# Designing a nanobody against mouse Wdr54

An arginine on a short helix of mouse WD repeat-containing protein 54 (Wdr54) stood at the centre of this site, with a 119-residue nanobody gathered around it. Every structure here was generated by computer, and every effect on binding was predicted from those structures rather than measured.

Our target was this sequence: MFRRERSIPLRSSAAALSNNLSVLQLPARDLTHFGVVHGPSAQLLSAAPEGVPLAQRQLHVKEGAGVSPPLITQVHWCVLPFRVLLVLTSHRGIQMYESDGSVMVYWHALDSGDASSVQAMFARGIAASVHFICVGTCSGRVLVFDIPAKGPNIVLSEELAGHQTPITDIATERAQGQDGVADMVTADDSGVLCVWRSGPEFTLLTRIPGFGVPCPSVQLWQGIVAAGYGNGQVRLYDASTGALHVQISAHARTISALDLAPEVGKLLSAAEDTFVHIWKLNRNPESGSIEVEHCHGECISDTQVCGARFCDPLGSSFAVTGYDLAEILRFGTV

And this was the starting nanobody: EVQLLESGGGEVQPGGSLRLSCAASGFTFSSYEISWYRQAPGKQREWVSTIRSGGRTNYAESVKGRFTISRDNAKNTLYLQMSSLRAEDTAVYYCARYSDYWSLEMDHWGQGTLVTVKP

A model of the two together, with the target as the first chain:
């Protein structure tokens, strides 16, 4: 049973963007870091379970970096084996910071492919894959950055071509894998999904065609691709074959966030219909079929949900951001 | 200069108890979050327990109910009361400090004190 806990106040309300909540869990310290975007700024907060913000910081889009509006699309903590970087994507490019947001260590400007172009340029979709950070772009290309164990010598090592519309989200396999290898899923505005395997070069394993509906949010766990769509559906695919196993009419409107509690196989879905749902994922041991069970539904007081994340690996607590809501809502089990 | 000095380690029988101390100097002890870590021979260093400046405590699942962390801010000393000790608790125990709420790594470590639980 989840109960509403003390909220964390925000300086500005969350922007109406999908996946507009990032967390970094610090269970040894009983702390969570939160990141929320509003326009040209991202607010970072460190908070204890009692909900009191213990530290705050703001990040902004890099000044003087082109003519595009200074609008942030996402902020995300990328956890690598040897360091953690905070990554900010915007209409101007990609900014990478030390984990506390205090020092920018890398900047990548988005290039126009056409000198006369009037198209909006932006980056969107952020995930860490082994020692790489992958970032989506509006062209459907995914930029792969090779991250050194120490120092600022970050390099763009690869660009992945698998999408023809803007990337919406990227997620990396949550299960422990072989050293130096991790699977990753990318999603786009047409609902196409691509599953990749990291390595000296990323390899496309599976391409799942869209069906005319955007896919704002994805997760990958134990070979299960979970995708949340603009029509409110959650779909579960086998990552190796691309076969659709489960289709759920989970929400009445666009799914704006998916998250996963990897130790227990719980999936969180959140949508503009003001609901958050928690699902349990399993595979049938005999058939290999993916199965799902509904565990919990929460109505967020007529608030279009922009972001939702579990605050622990067991799925015992979660946090929610909503459009025009100047606080982060928190829920925990008793 | 920040210094953390552990003491109280020794040999003990299974089921026994020990109290570890960590004497702190060179900083305002009461303002900092301090943790105990341990490292068994051939193993990676493992988090044991943390106490926040305001006194809130947290424990690793493997020691919950058996170990108690505490601090005496007047004496600038961190403690770990260990009871119901087991062979798997044999390790060098370290105290360590975080610099602030944003930090992901300890900025200062003690030299460690050895705890041996005899088979």
């Amino acid at each position: 049973m989840f109960r509403r806990e003390r909220s964390i106040p925000l300086r500005s309300s969350a922007a109406a963007l999908s996946n507009n909540l990032s967390v970094l869990q610090l269970p040894a310290r009983d702390l969570t870091h939160f990141g929320v975007v509003h326009g040209p700024s991202a607010q970072l907060l460190s908070a204890a379970p009692e909900g009191v913000p213990l530290a705050q910081r703001q990040l902004h889009v890099k000044e003087g970096a082109g003519v595009s509006p200074p609008l942030i699309t996402q902020v995300h903590w990328c956890v690598l084996p040897f360091r953690v970087l905070l990554v900010l994507t915007s209409h101007r490019g990609i900014q990478m910071y030390e984990s506390d947001g205090s020092v920018m260590v890398y900047w990548h400007a988005l290039d126009s492919g056409d000198a006369s172009s009037v198209q909006a340029m932006f980056a969107r979709g952020i995930a860490a894959s082994v020692h790489f950070i992958c970032v989506g772009t509006c062209s459907g290309r995914v930029l792969v950055f090779d991250i050194p164990a120490k120092g600022p010598n970050i390099v763009l090592s690869e660009e992945l071509a698998g999408h023809q519309t803007p990337i919406t989200d990227i997620a990396t396999e949550r299960a422990q894998g072989q050293d130096g290898v991790a699977d990753m899923v990318t999603a786009d505005d047409s609902g196409v999904l691509c599953v990749w395997r990291s390595g000296p070069e990323f390899t496309l394993l599976t391409r799942i065609p869209g069906f005319g509906v955007p896919c704002p949010s994805v997760q990958l766990w134990q070979g299960i691709v979970a995708a949340g769509y603009g029509n409110g559906q959650v779909r579960l695919y086998d990552a190796s074959t691309g076969a659709l196993h489960v289709q759920i009419s989970a929400h009445a409107r666009t799914i704006s966030a998916l998250d996963l509690a990897p130790e227990v196989g719980k999936l969180l879905s959140a949508a503009e219909d003001t609901f958050v749902h928690i699902w349990k994922l399993n595979r049938n041991p005999e058939s290999g079929s993916i199965e799902v069970e509904h565990c919990h539904g929460e109505c967020i007081s007529d608030t279009q949900v922009c972001g939702a994340r579990f605050c622990d690996p067991l799925g015992s607590s979660f946090a929610v951001t909503g459009y025009d809501l100047a606080e982060i809502l928190r829920f925990g089990t008793v | 200069e920040v210094q953390l000095l552990e003491s109280g380690g020794g040999e003990v029988q299974p089921g026994g108890s020990l109290r570890l101390s960590c004497a702190a100097s060179g900083f305002t002890f009461s303002s900092y979050e301090i943790s105990w870590y341990r490292q068994a021979p051939g193993k990676q260093r493992e988090w044991v327990s943390t106490i926040r400046s305001g006194g809130r405590t947290n424990y690793a699942e493997s020691v919950k109910g058996r170990f108690t962390i505490s601090r005496d801010n007047a004496k600038n000393t961190l403690y770990l009361q260990m009871s119901s000790l087991r062979a798997e608790d044999t390790a060098v125990y370290y105290c360590a400090r975080y610099s602030d709420y944003w930090s992901l790594e300890m900025d200062h470590w003690g030299q460690g004190t050895l705890v041996t639980v005899k088979p």

Numbering runs sequentially along each chain, with no antibody scheme. That arginine, target Arg29, formed a salt bridge with binder Glu33, lay against binder Tyr98, and made backbone hydrogen bonds with Asp100, Tyr101 and Ser103 of the binder's CDR3 loop. The binder's CDR2 met the same helix, while its Trp102 and Leu104 rested on nearby strands and loops. Each variant was built on the best design so far, which I'll call the reference.

1. We began with R56H and R97A. Binder Arg56, in CDR2, formed salt bridges with target Asp30 and Glu50 and touched Pro49, while Arg97 in CDR3 had no lasting target contact. The variant, set against the reference, was a weaker predicted binder. His56 merely rested against target Glu50, which now paired with binder Arg52, and binder Trp47 lost target Ala28. The missing salt bridges may have mattered, or Arg97 may have supported CDR3; this pair could not tell us which.

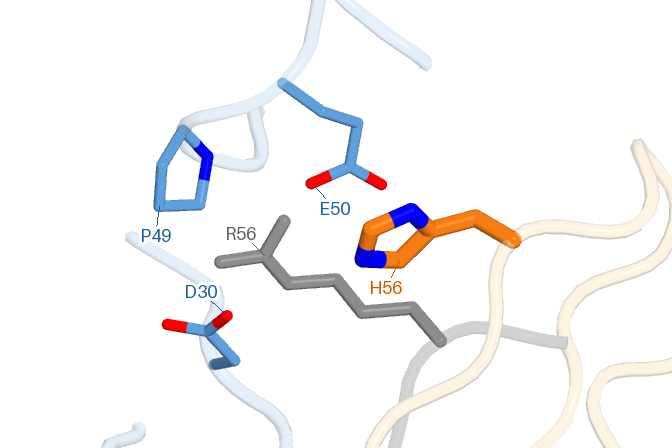
R56H beside target Asp30, Pro49 and Glu50, with the old side chain gray, the new one orange and target residues blue. Only one of the repeated predictions is pictured each time, with dashes for its possible hydrogen bonds; some don't hold up in repeat predictions, and the text doesn't count them.

2. Next came W102S and S103Q in CDR3. Binder Trp102 lay across target His33, Leu44 to Ser46, Ala55 to Arg57, and Asp100, while Ser103 made its backbone bond with target Arg29. Placed in the reference, the pair seemed highly unfavorable to predicted binding. No reliable bound arrangement emerged. Serine probably could not cover the surface that the broad indole ring had, although the glutamine may have contributed.

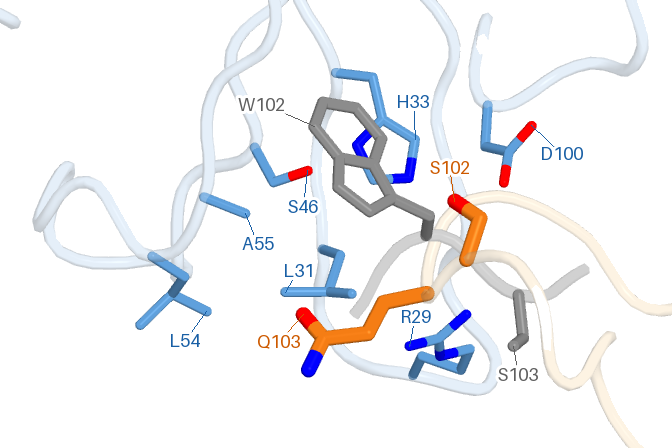
W102S and S103Q, with target residues including Arg29, His33, Ser46 and Ala55.

3. W102R changed that same tryptophan alone, on the same broad patch. This mutation within the binding region strongly disfavored computed binding, and the nanobody's placement became uncertain. Arginine is large, but also flexible and charged, so I infer that the patch suited a flat, mostly nonpolar ring.

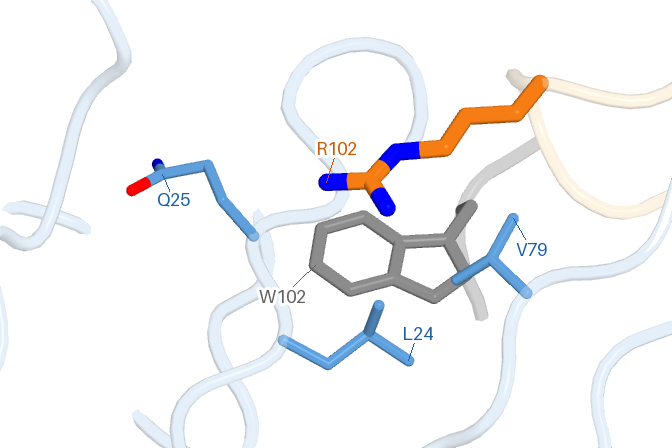
W102R, with the old binder overlaid on the new pose and target Leu24, Gln25 and Val79 drawn.

4. In CDR2, G54R was paired with R56H. Binder Gly54 had no regular target partner, and Arg56 bridged to target Asp30 and Glu50. The predicted binding verdict: improved, and this became the reference. His56 hydrogen-bonded to target Asp30, binder Tyr101 picked up target Ala55, and Arg54 found no steady partner. So the Arg56 salt bridges were dispensable here, which cast some suspicion on R97A in the first variant, though neither mutation could claim this gain alone.

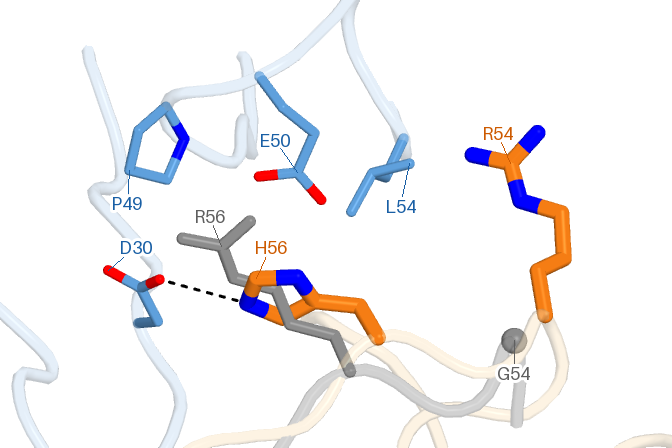
R56H and G54R near target Asp30, Pro49, Glu50 and Leu54.

5. T50Q and R54G followed, both in CDR2. Binder Thr50 hydrogen-bonded to the backbone of target Ala28, while Arg54 held nothing on the target. Versus the reference, the variant was predicted to be about as good a binder, and it was not kept. Gln50 only grazed target Ala28 to Asp30, but binder Trp47 took up a bond to the Ala28 backbone and binder Arg52 gained a salt bridge with Asp30. Those gains may have offset the losses, which included CDR3 contacts with target Ala55 and Leu24.

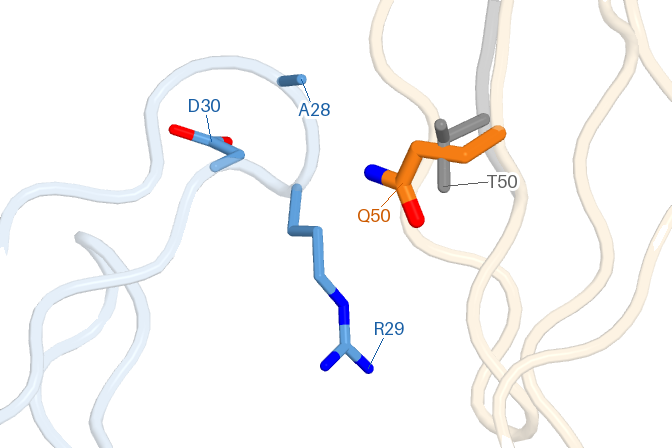
T50Q beside target Ala28, Arg29 and Asp30.

6. R52F replaced the CDR2 arginine that hydrogen-bonded to the backbone of target Arg29 and Asp30 and leaned on Leu31. With this mutation made, the nanobody was expected to bind far worse. The model gave no trustworthy position for it. A phenylalanine side chain cannot donate hydrogen bonds, so losing that hold on the target backbone was the likely cause.

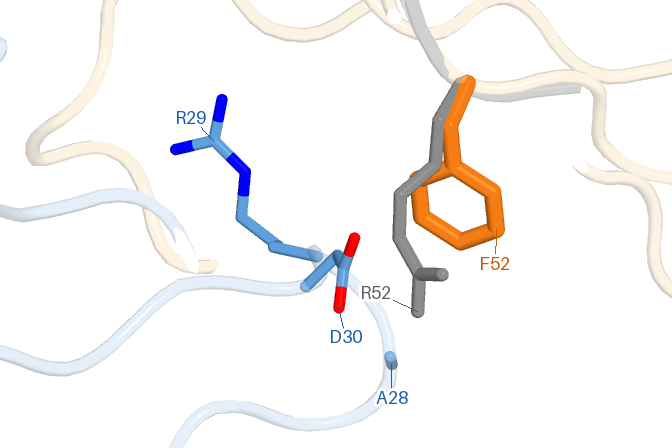
R52F, with the old binder superimposed on the new pose, near target Ala28, Arg29 and Asp30.

7. Then R54G was combined with L104M. Binder Arg54 had no stable contact, whereas Leu104 in CDR3 nestled against target Leu24, Leu26, Val84 and Ser99. Set against the reference, this was a roughly equivalent binder in the prediction, so the reference stayed. Met104 touched the same residues, suggesting that this largely hydrophobic patch accepted either nonpolar side chain.

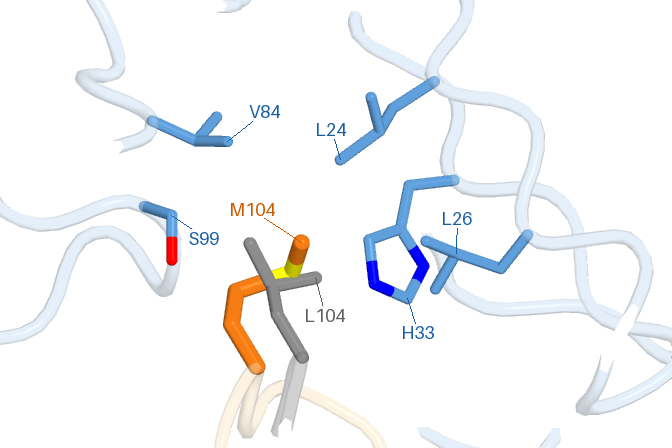
L104M among target Leu24, Leu26, His33, Val84 and Ser99.

8. N58Y and S103E altered CDR2 and CDR3 together. Binder Asn58 bonded to the backbone of target Pro27 and touched Asp30, and binder Ser103 had its backbone bond with target Arg29. In the reference, these mutations appeared very unfavorable to modelled binding. The pose was too uncertain to read new contacts from. Tyrosine may have crowded the helix, or glutamate may have disturbed the loop around Arg29.

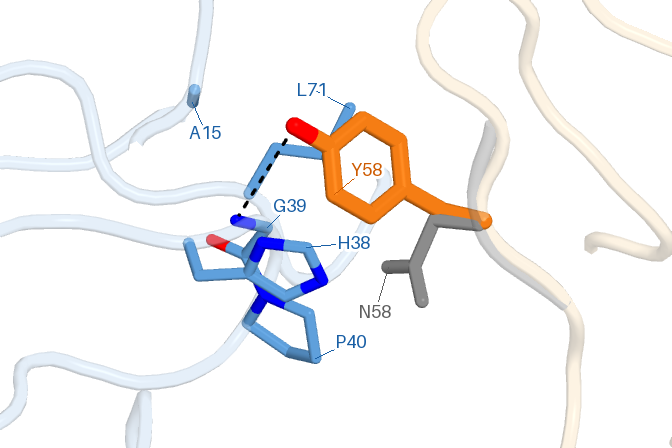
N58Y, with the old binder overlaid on the new pose and target Ala15, His38, Gly39, Pro40 and Leu71 drawn.

9. Now R54G came with the framework mutation A60L. Neither old residue was in regular touch with the target. Together the mutations favored predicted binding, giving a new reference that differed from the start by R56H and A60L. Neither new residue engaged the target either, although binder Arg52 gained contact with target Leu54. That contact had also appeared in variant 7 without a net benefit, so the contacts did not really explain this result.

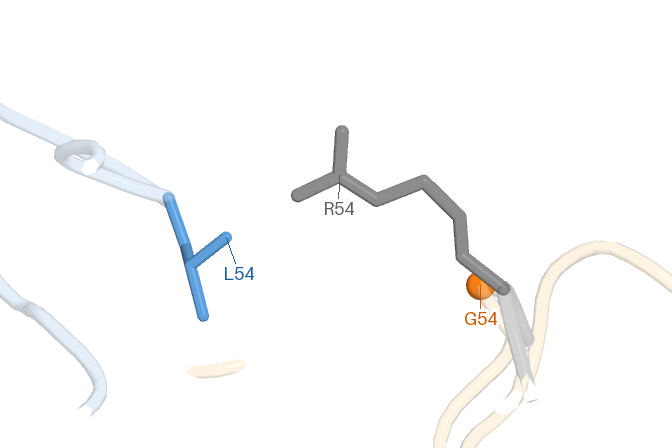
R54G in the binder, shown with target Leu54.

10. N58G removed a CDR2 side chain that by now bonded to the backbone of target Pro27 and Ala28 and lay against Asp30. The computed binding verdict: worsened. Gly58 scarcely reached Asp30, and binder His56 lost its hydrogen bond to that residue. Binder Trp47 settled against target Pro27 and Asp30, but this packing apparently could not replace the amide's hydrogen bonds.

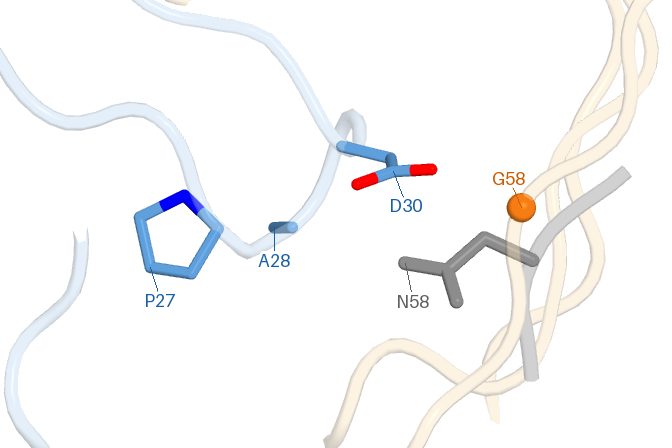
N58G beside target Pro27, Ala28 and Asp30.

11. S35N in CDR1, T50H in CDR2 and L60A in the framework arrived together. Binder Thr50 now only brushed target Ala28, and Ser35 and Leu60 had no persistent target contacts. Versus the reference, the variant was predicted to be the weaker binder. His50 lay against target Asp30, while packing was lost between binder Glu33 and target Arg29, and between binder Trp47 and target Ala28. Asn35 had no target partner but may have disturbed its neighbours; the blame could not be assigned to one mutation.

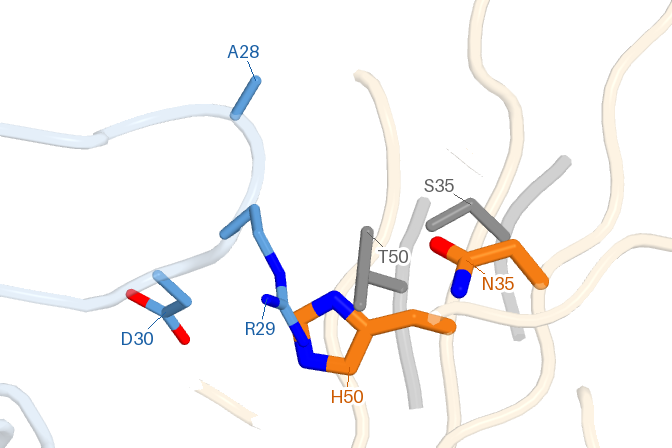
T50H and S35N with target Ala28, Arg29 and Asp30.

12. Y101I, W102Q and L104M all fell in CDR3. Binder Tyr101 made a backbone bond with target Arg29 and touched target Leu54 and Ala55, while binder Trp102 and Leu104 covered their usual patches. With these mutations made, the nanobody was expected to bind much worse, and no dependable pose was found. Since methionine had been tolerated in variant 7, and replacing the tryptophan alone had been costly, I suspect W102Q most, without clearing Y101I.

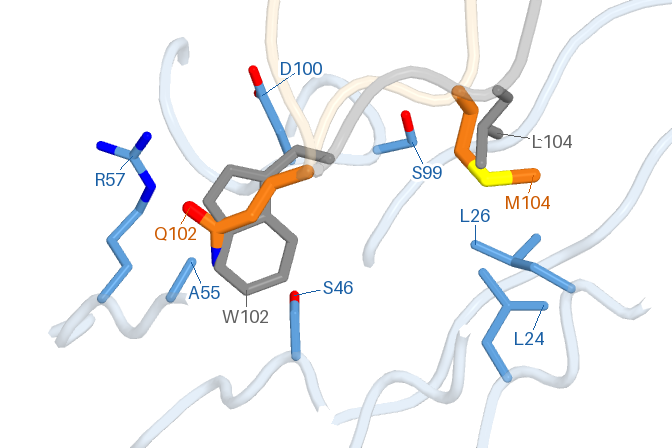
W102Q and L104M, with target residues including Leu24, Leu26, Ser46 and Arg57.

13. T50H and L60A returned, this time with H108V in CDR3. Binder Thr50 lightly touched target Ala28, and neither Leu60 nor His108 had a steady target partner. Set against the reference, the variant was a stronger predicted binder, and it became the reference. His50 now lay against target Arg29, where its ring may have supported the long side chain. Val108 made no lasting contact, and some packing was lost elsewhere, including that of binder Glu33 on Arg29. Because variant 11 shared T50H and L60A, the difference presumably came from adding H108V, leaving Ser35 alone, or both.

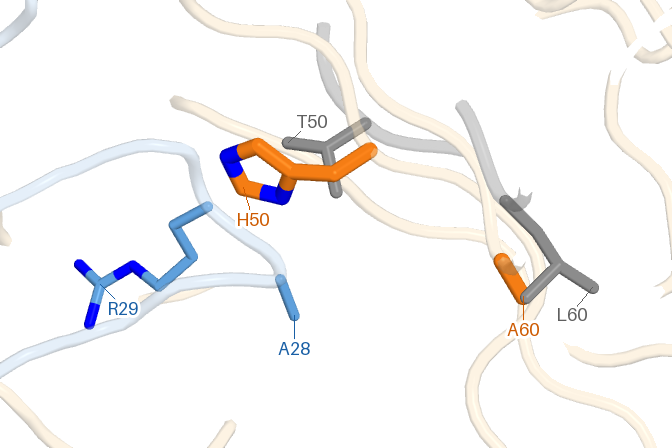
T50H and L60A with target Ala28 and Arg29.

14. I34M changed a CDR1 residue with no consistent target contact. Placed in the reference, it seemed inconsequential for predicted binding and was not carried forward. Met34 did not engage the target either, so this was probably a tolerated hydrophobic exchange within the nanobody.

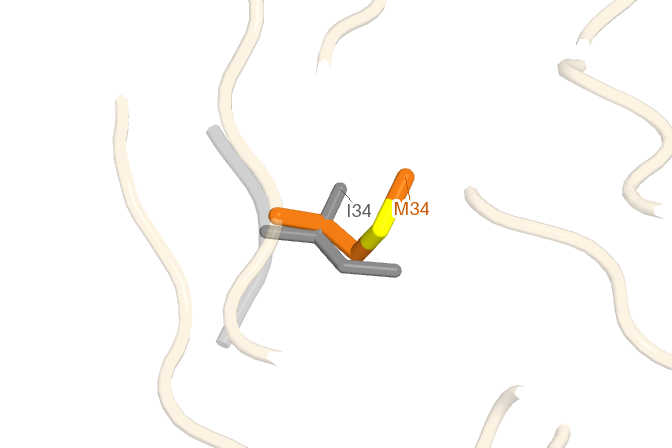
I34M, with no target residue close enough to be drawn.

The best design overall was variant 13, which carried T50H, R56H and H108V and was predicted to bind far better than the start, with a confidently modelled interface.

Its sequence was: EVQLLESGGGEVQPGGSLRLSCAASGFTFSSYEISWYRQAPGKQREWVSHIRSGGHTNYAESVKGRFTISRDNAKNTLYLQMSSLRAEDTAVYYCARYSDYWSLEMDVWGQGTLVTVKP

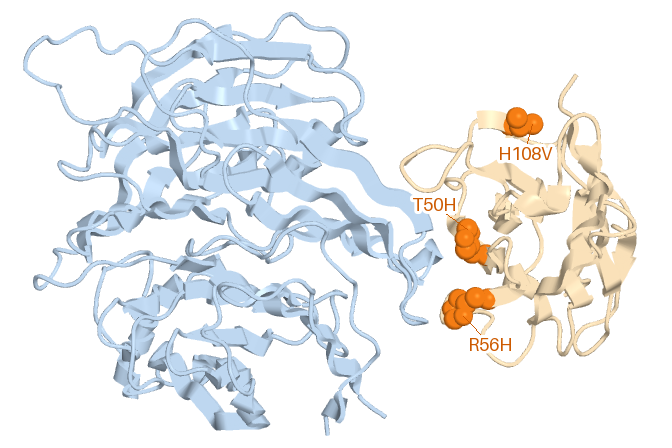
The whole final complex, with the target pale blue, the binder pale orange and the side chains that differ from the start as orange spheres.

So what did this target want? The predictions favored a large aromatic side chain, tryptophan, at binder position 102, spread over the patch around target His33 and Leu44 to Ser46. They accepted leucine or methionine at binder 104, against target Leu24, Leu26 and Val84. Along the backbone of target Pro27 to Asp30, they favored the hydrogen-bonding side chains of binder Arg52 and Asn58. In the best design, target Arg29 remained enclosed by the binder's acidic Glu33, the rings of Tyr98 and His50, and backbone bonds with CDR3, while binder His56 bonded to target Asp30.

Both histidines appeared in better and worse variants, so the predictions supported them only in combination, and Val108 was never tested alone. What they argued against was trading Trp102 for a polar or charged residue, putting phenylalanine at 52, or stripping the side chain from 58. Larger polar residues at 103 also deserved caution, although they were only tried alongside other suspect mutations.